User: A lone tyrosine sits among the largely nonpolar strand residues of a site on the TonB C-terminal domain-containing protein from Psychrobacter. What makes a 75-residue minibinder suit this site?

Target: MTKKLLPLALLFAFMTGCQSLPQREPVIVPPKVMRSVDFTIPSRVSRRVSRGESLDLVLKLYVNKNGTVDKVSIQKSSGNRHLDRNAIIQARKMIFHAATKDSKFIESTVMLPIVYKMLRDDMPH

Starting binder: EEEYYFLTEEELEELLKEIENMEPIIKEDGSKVYELLFKVERNGKIIYLFIRIIVMPDGLLFYSGPPQPEEEENQ

The predicted pose of the binder on its target:
């Protein structure tokens, strides 16, 4: 009785028969602004902007689980260090409802665009 | 990647016209603050951006759109 070695045919099925485990994608809710800021600057700084000039920047905000801003970095500079610095200072004062992952608060990052434009005399303001 | 952050010059001109008919909050330094839902078209879809715009007495204005989360990297 030497045919007890036929279980090798079952190994072939093992390599292909493994079932995938069910996977769920997590539910991510992004952070939401709860307290905004004005991003205003002193007029001494604003007078350094030429009429008709448009300066834009993008800040990267690191929002912690409590909804406060731990860190602000420049993603895209306005080209004006005084405007950039003021925007960073103001952005640190923002308050968020923190992001959640499956209803649990998590740390997240937020991109915040800001534009400064010196209006011309013939434009409404 | 599309820049949903910023208005085009045409869109900004439309925004400035729209705020002409709005009542601002006037700050002590004379700056005017406006908040509105502003309609734009992006990639063939109409979206509403929450816009905060500030017009300073010397003509400098600034605005910010809603914060956009960055895509997180898997660890």
């Amino acid at each position: 009785m030497t045919k007890k070695l036929l279980p090798l045919a079952l190994l072939f099925a093992f390599m292909t028969g493994c079932q995938s485990l069910p996977q769920r994608e997590p539910v991510i809710v992004p952070p939401k602004v709860m307290r905004s800021v004005d991003f205003t600057i002193p007029s001494r700084v604003s007078r350094r902007v030429s009429r008709g000039e448009s300066l834009d920047l993008v800040l990267k905000l690191y929002v912690n689980k409590n909804g406060t801003v731990d860190k602000v970095s420049i993603q895209k500079s306005s080209g004006n260090r005084h405007l950039d610095r003021n925007a960073i200072i103001q952005a640190r004062k923002m308050i968020f409802h923190a992001a959640t992952k499956d209803s649990k608060f998590i740390e997240s990052t937020v991109m915040l665009p800001i534009v400064y434009k010196m209006l011309r005399d013939d434009m409404p303001h | 990647e599309e820049e949903y952050y910023f208005l085009t010059e045409e869109e900004l001109e439309e925004l400035l016209k729209e705020i002409e008919n709005m009542e601002p909050i006037i700050k002590e330094d004379g700056s005017k603050v406006y908040e509105l839902l502003f309609k734009v078209e992006r990639n063939g879809k109409i979206i509403y951006l929450f816009i905060r715009i500030i017009v300073m007495p010397d003509g400098l204005l600034f605005y910010s759109g809603p914060p956009q989360p960055e895509e997180e990297e898997n660890q």

Model: Single mutations can show that, each compared with the best design so far. All structures, and all verdicts on whether binding rises, falls or holds, are computed rather than measured.

User: The first step is P66L, on the binder's fourth strand, where Pro66 has no lasting contact with the target. What happens?

Model: The mutant is expected to be a far stronger binder, and P66L is carried forward. Leu66 rests against target Phe96, Val110 and Leu112. Binder Tyr4 gains target Pro113 and binder Ser64 gains target Leu112, while binder Asp58 loses its hydrogen bond to target Ser46. Leucine probably covers a hydrophobic patch beyond proline's reach, and also suits a strand better.

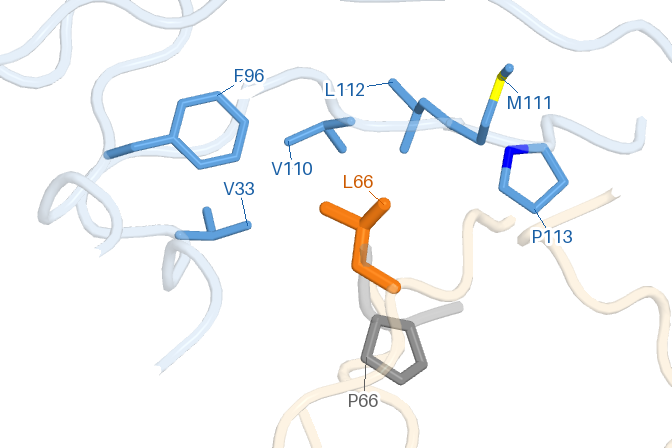
P66L, with the old side chain gray, the new one orange, and target residues including Phe96, Val110 and Leu112 blue. Only one of the repeated predictions is pictured each time, with dashes for its possible hydrogen bonds; some don't hold up in repeat predictions, and the text doesn't count them.

User: Binder Glu35, on the second strand, only grazes target Ser36. What does E35L do?

Model: Weaker binding is expected, so Glu35 stays. Leu35 finds no regular partner, and binder Ser64 trades target Leu112 for Ile114. Leaving a greasy side chain exposed may be the cost.

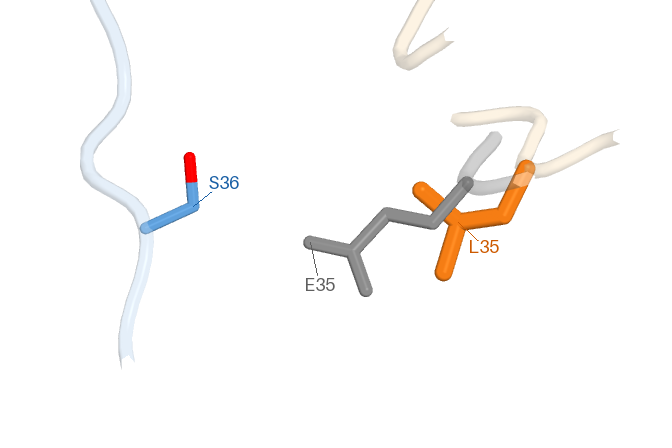
E35L beside target Ser36.

User: On the fourth strand, binder Leu61 shares a backbone hydrogen bond with target Lys117 and lies against Leu119. How does L61D fare?

Model: It is expected to be a far weaker binder and is dropped. The complex cannot be placed reliably, so its contacts are unknown. Aspartate is charged and a poor strand former, which plausibly upsets both packing and pairing.

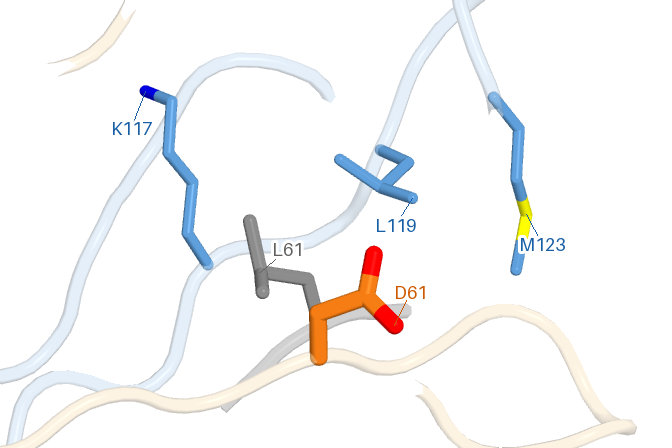
L61D with target Lys117, Leu119 and Met123.

User: Binder Tyr4, in the opening loop, touches target Val58, Met111 and Pro113. What about Y4R?

Model: The prediction is a weaker binder, so Tyr4 remains. Arg4 holds none of those contacts, and binder Ser64 leaves target Leu112. A flexible, charged chain seems a poor substitute for a ring on this nonpolar surface.

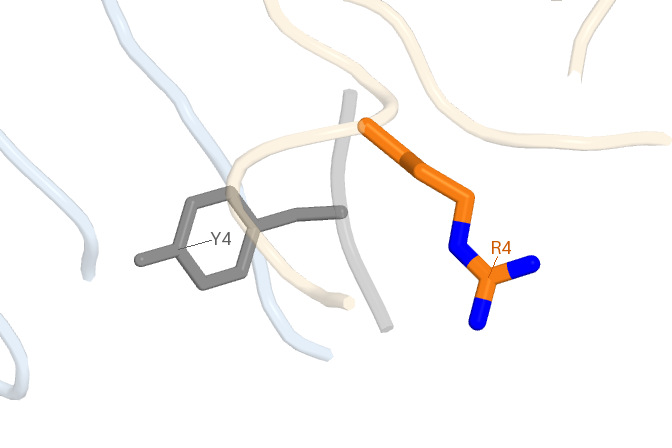
Y4R, with the old binder laid onto the new pose and no target residue near enough to draw.

User: And Y63H? Binder Tyr63, on the fourth strand, leans on target Val115 and hydrogen-bonds to it, backbone to backbone.

Model: Predicted binding is about the same, and the mutation is not kept. His63 preserves both interactions, suggesting that neither needs tyrosine specifically.

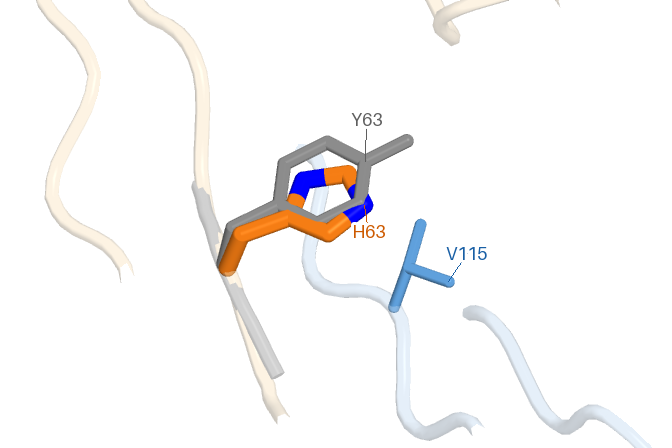
Y63H beside target Val115.

User: Binder Tyr5, in the opening loop, just brushes target Pro113. Does Y5M matter?

Model: It is expected to give a weaker binder and is set aside. Met5 brushes the same proline. Binder Leu16 gains target Leu119 and Met123, while binder Arg52 loses its hydrogen bond to the backbone of target Val37. These contacts do not clearly explain the decline.

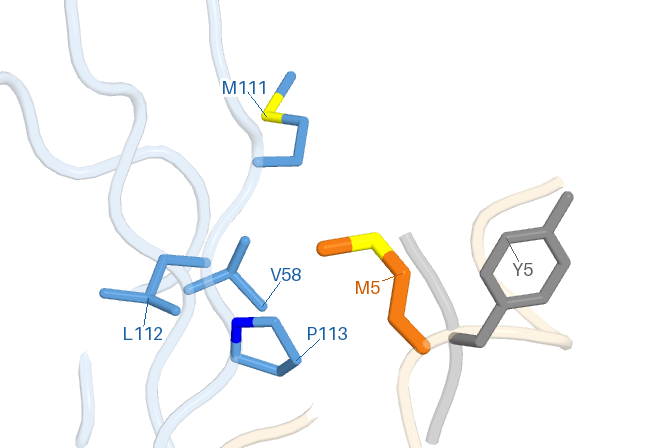
Y5M with target Val58, Met111, Leu112 and Pro113.

User: Back at binder Glu35, with its faint touch on target Ser36, what comes of E35D?

Model: Little change in binding is expected, and Glu35 stays. Asp35 has no lasting contact, binder Ile54 gains target Thr40, and binder Ser64 loses target Leu112. Set beside E35L, this suggests the position prefers a polar or acidic residue.

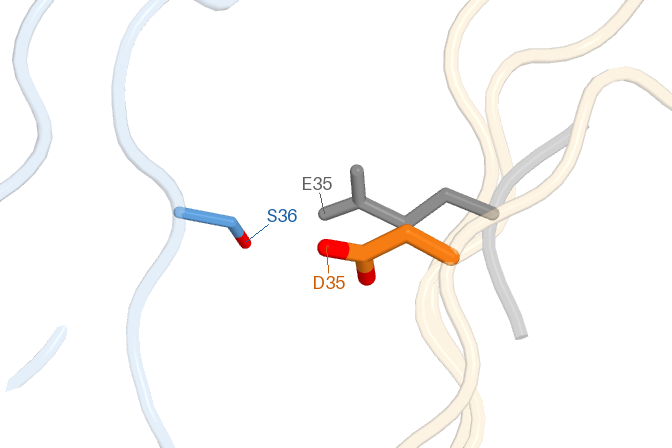
E35D beside target Ser36.

User: Binder Ser64, on the fourth strand, sits against target Leu112. What follows from S64P?

Model: A far weaker binder is expected, so serine is retained. The binder shifts, with Pro64 on target Pro113. Binder Gly59 loses its backbone bond to target Leu119, and binder Leu60 leaves target Met118 and pairs with Lys117, among other rearrangements. Proline lacks an amide hydrogen and restricts the backbone, so it probably distorts the pairing strand.

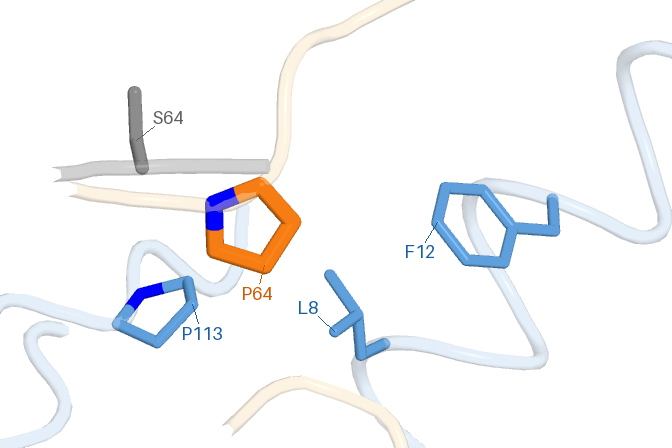
S64P, with the old binder laid onto the new pose, and target Leu8, Phe12 and Pro113.

User: What if Y4L replaces the binder ring that lies on target Val58, Met111 and Pro113?

Model: That design is expected to be a weaker binder and is discarded. Leu4 makes no stable contact, although binder Pro69 gains target Val29. Since arginine also loses this patch, tyrosine's broad ring seems to matter more than hydrophobicity alone.

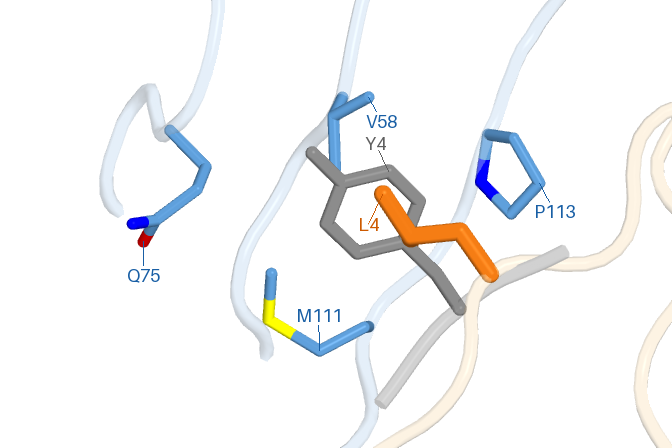
Y4L with target Val58, Gln75, Met111 and Pro113.

User: How about L61I, where binder Leu61 pairs with target Lys117 and touches Leu119?

Model: Binding is predicted to hold level, and Leu61 stays. Ile61 keeps both interactions and adds packing against target Lys117, with a few contacts changing elsewhere. Unlike aspartate, isoleucine is nonpolar and favors strands, which may be all this position needs.

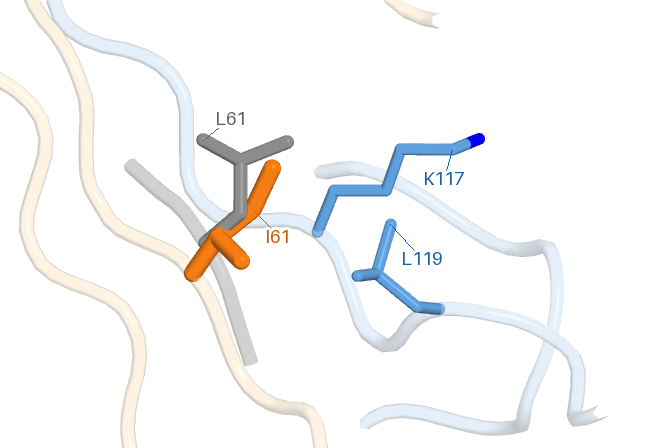
L61I with target Lys117 and Leu119.

User: Binder Glu3, in the opening loop, scarcely reaches target Met111. What does E3D bring?

Model: A comparable binder is expected, so it is not adopted. Asp3 settles against that methionine, and binder Glu9 and Glu13 form salt bridges with target Arg120. Such bridges may add little when exposed to water.

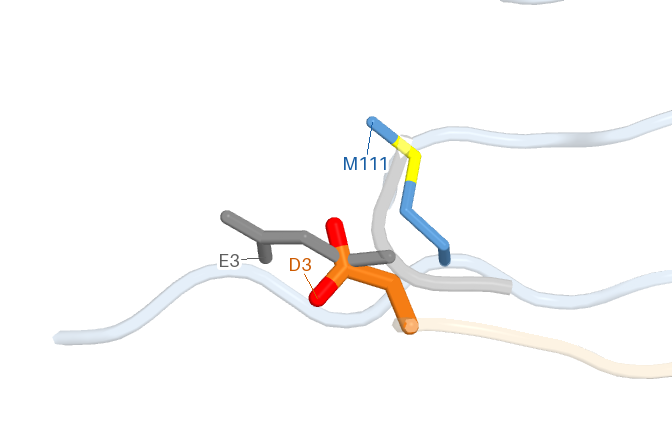
E3D beside target Met111.

User: Binder Phe62, on the fourth strand, now contacts target Phe39 and Tyr116. What is the effect of F62L?

Model: Expected binding hardly moves, and the best design so far stands. Leu62 touches both rings, binder Glu2 gains target Met111, and binder Ser64 loses target Leu112. An aromatic side chain appears unnecessary here.

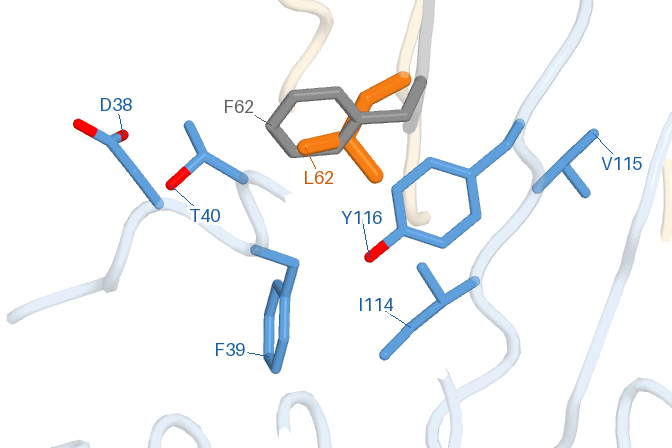
F62L with target residues including Phe39 and Tyr116.

User: Binder Arg52, on the third strand, touches target Ser36 and Val37, hydrogen-bonds to the latter's backbone and forms a salt bridge with target Asp38. And R52P?

Model: It is expected to bind about equally well and is not kept. Pro52 merely skims target Ser36. Binder Met56, Phe62 and Ser64 gain contacts with target Ile41, Ile114 and Pro113 respectively, which might offset the losses.

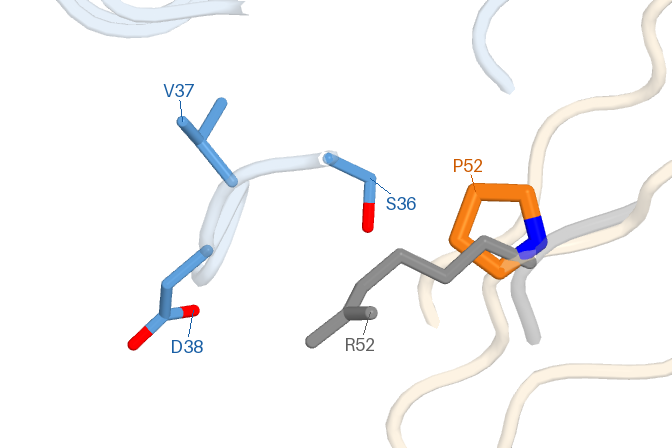
R52P with target Ser36, Val37 and Asp38.

User: What happens with F62A, at the binder phenylalanine lying against target Phe39 and Tyr116?

Model: This is expected to be a stronger binder, and F62A joins P66L. Ala62 still touches both rings. Binder Ser64 moves from target Leu112 to Phe39, binder Glu2 gains target Met111, and binder Arg52 loses its bond to target Val37. As leucine makes little difference, a much smaller side chain may be needed for the strand to seat comfortably.

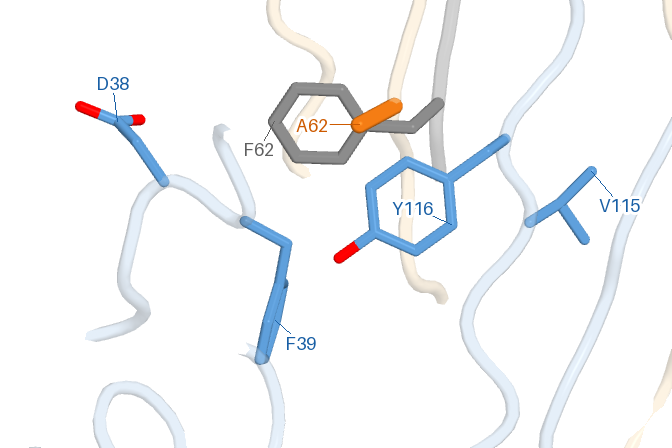
F62A with target Asp38, Phe39, Val115 and Tyr116.

User: Binder Glu72, in the tail, has no regular target partner. What about E72Q?

Model: No real change in binding is predicted, so Glu72 remains. Gln72 only grazes target Val29, probably too lightly to matter.

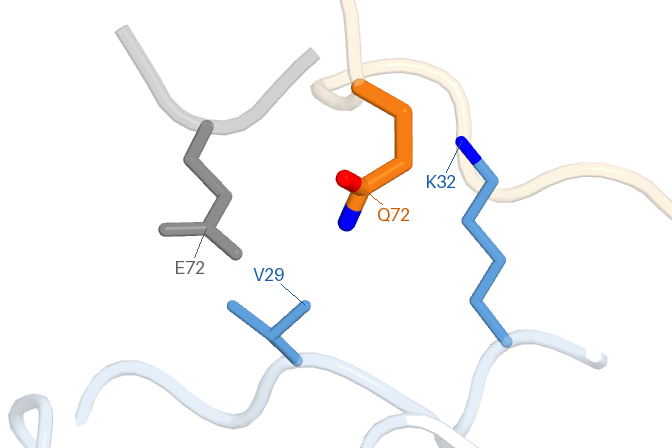
E72Q, with the old binder laid onto the new pose, and target Val29 and Lys32.

User: Binder Phe50, on the third strand, rests on target Val33. How does F50W do?

Model: The expectation is a similar binder, and Phe50 stays. Trp50 has no persistent target contact, so this packing seems dispensable.

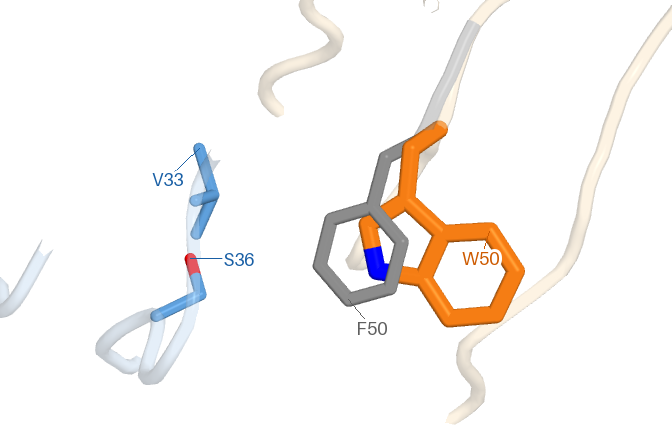
F50W with target Val33 and Ser36.

User: And P57E, in a binder loop where Pro57 makes no consistent target contact?

Model: Predicted binding is essentially unchanged, and the mutation is left behind. Glu57 brushes target His125, and binder Glu71 forms a salt bridge with target Lys32. Both are probably peripheral.

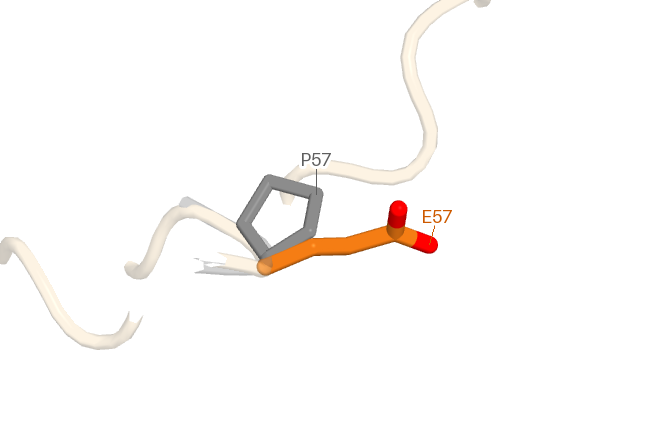
P57E, with no target residue near enough to draw.

User: Binder Glu70, in the tail, also lacks a steady partner. What does E70Y do?

Model: Neither a stronger nor a weaker binder is expected, so Glu70 stays. Tyr70 finds no partner either, which likely explains why.

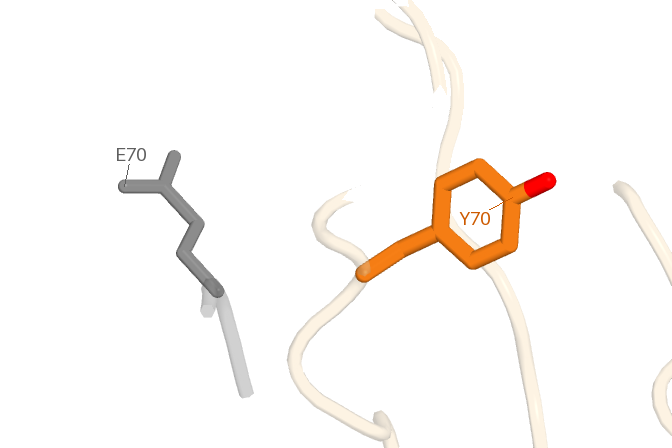
E70Y, with the old binder laid onto the new pose and no target residue near enough to draw.

User: Binder Met56, on the third strand, lightly touches target Thr40. What comes of M56Y?

Model: A stronger binder is expected, and M56Y is kept. Tyr56 lies against target Ile41, while binder Leu61 loses packing against target Lys117. The rigid ring probably covers this nonpolar spot better than flexible methionine does.

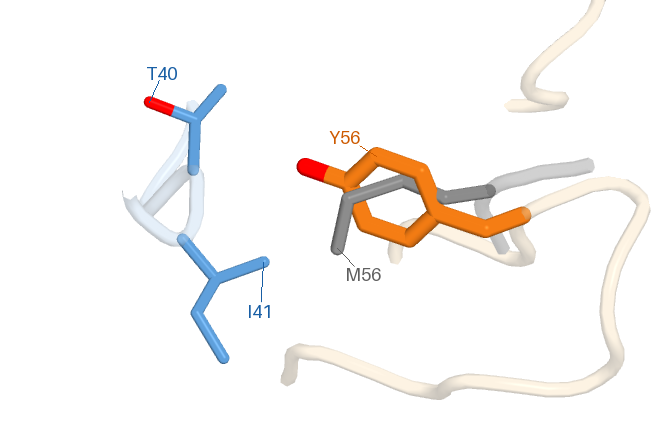
M56Y with target Thr40 and Ile41.

User: Which design is best overall?

Model: P66L/F62A/M56Y, which is expected to be a far stronger binder than the starting design.

Final binder: EEEYYFLTEEELEELLKEIENMEPIIKEDGSKVYELLFKVERNGKIIYLFIRIIVYPDGLLAYSGLPQPEEEENQ

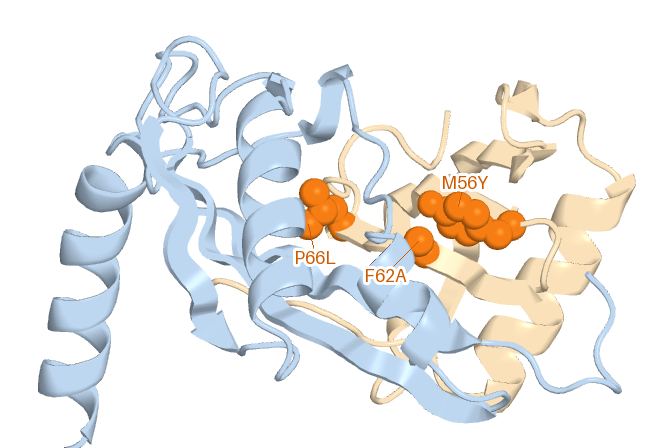
The final complex, with the target pale blue, the binder pale orange and the side chains of P66L/F62A/M56Y as orange spheres.

User: So what does this target want from a binder?

Model: The predictions favor a paired strand, with the backbones of binder Gly59, Leu61 and Tyr63 bonded to target Leu119, Lys117 and Val115. Along that binder strand, position 61 accepts leucine or isoleucine and 63 accepts tyrosine or histidine. At 62, facing target Tyr116, alanine does better than either larger residue.

Around the strand, they favor covering nonpolar patches: binder Leu66 on target Val33, Phe96, Val110 and Leu112; binder Tyr4 on target Val58, Met111 and Pro113; and binder Tyr56 on target Ile41. The mutations tried in the binder's tail make little difference, and added salt bridges come with no clear gain.

In the binder, the predictions argue against proline at 64 or 66, aspartate at 61, leucine at 35, and giving up the rings at 4 and 5.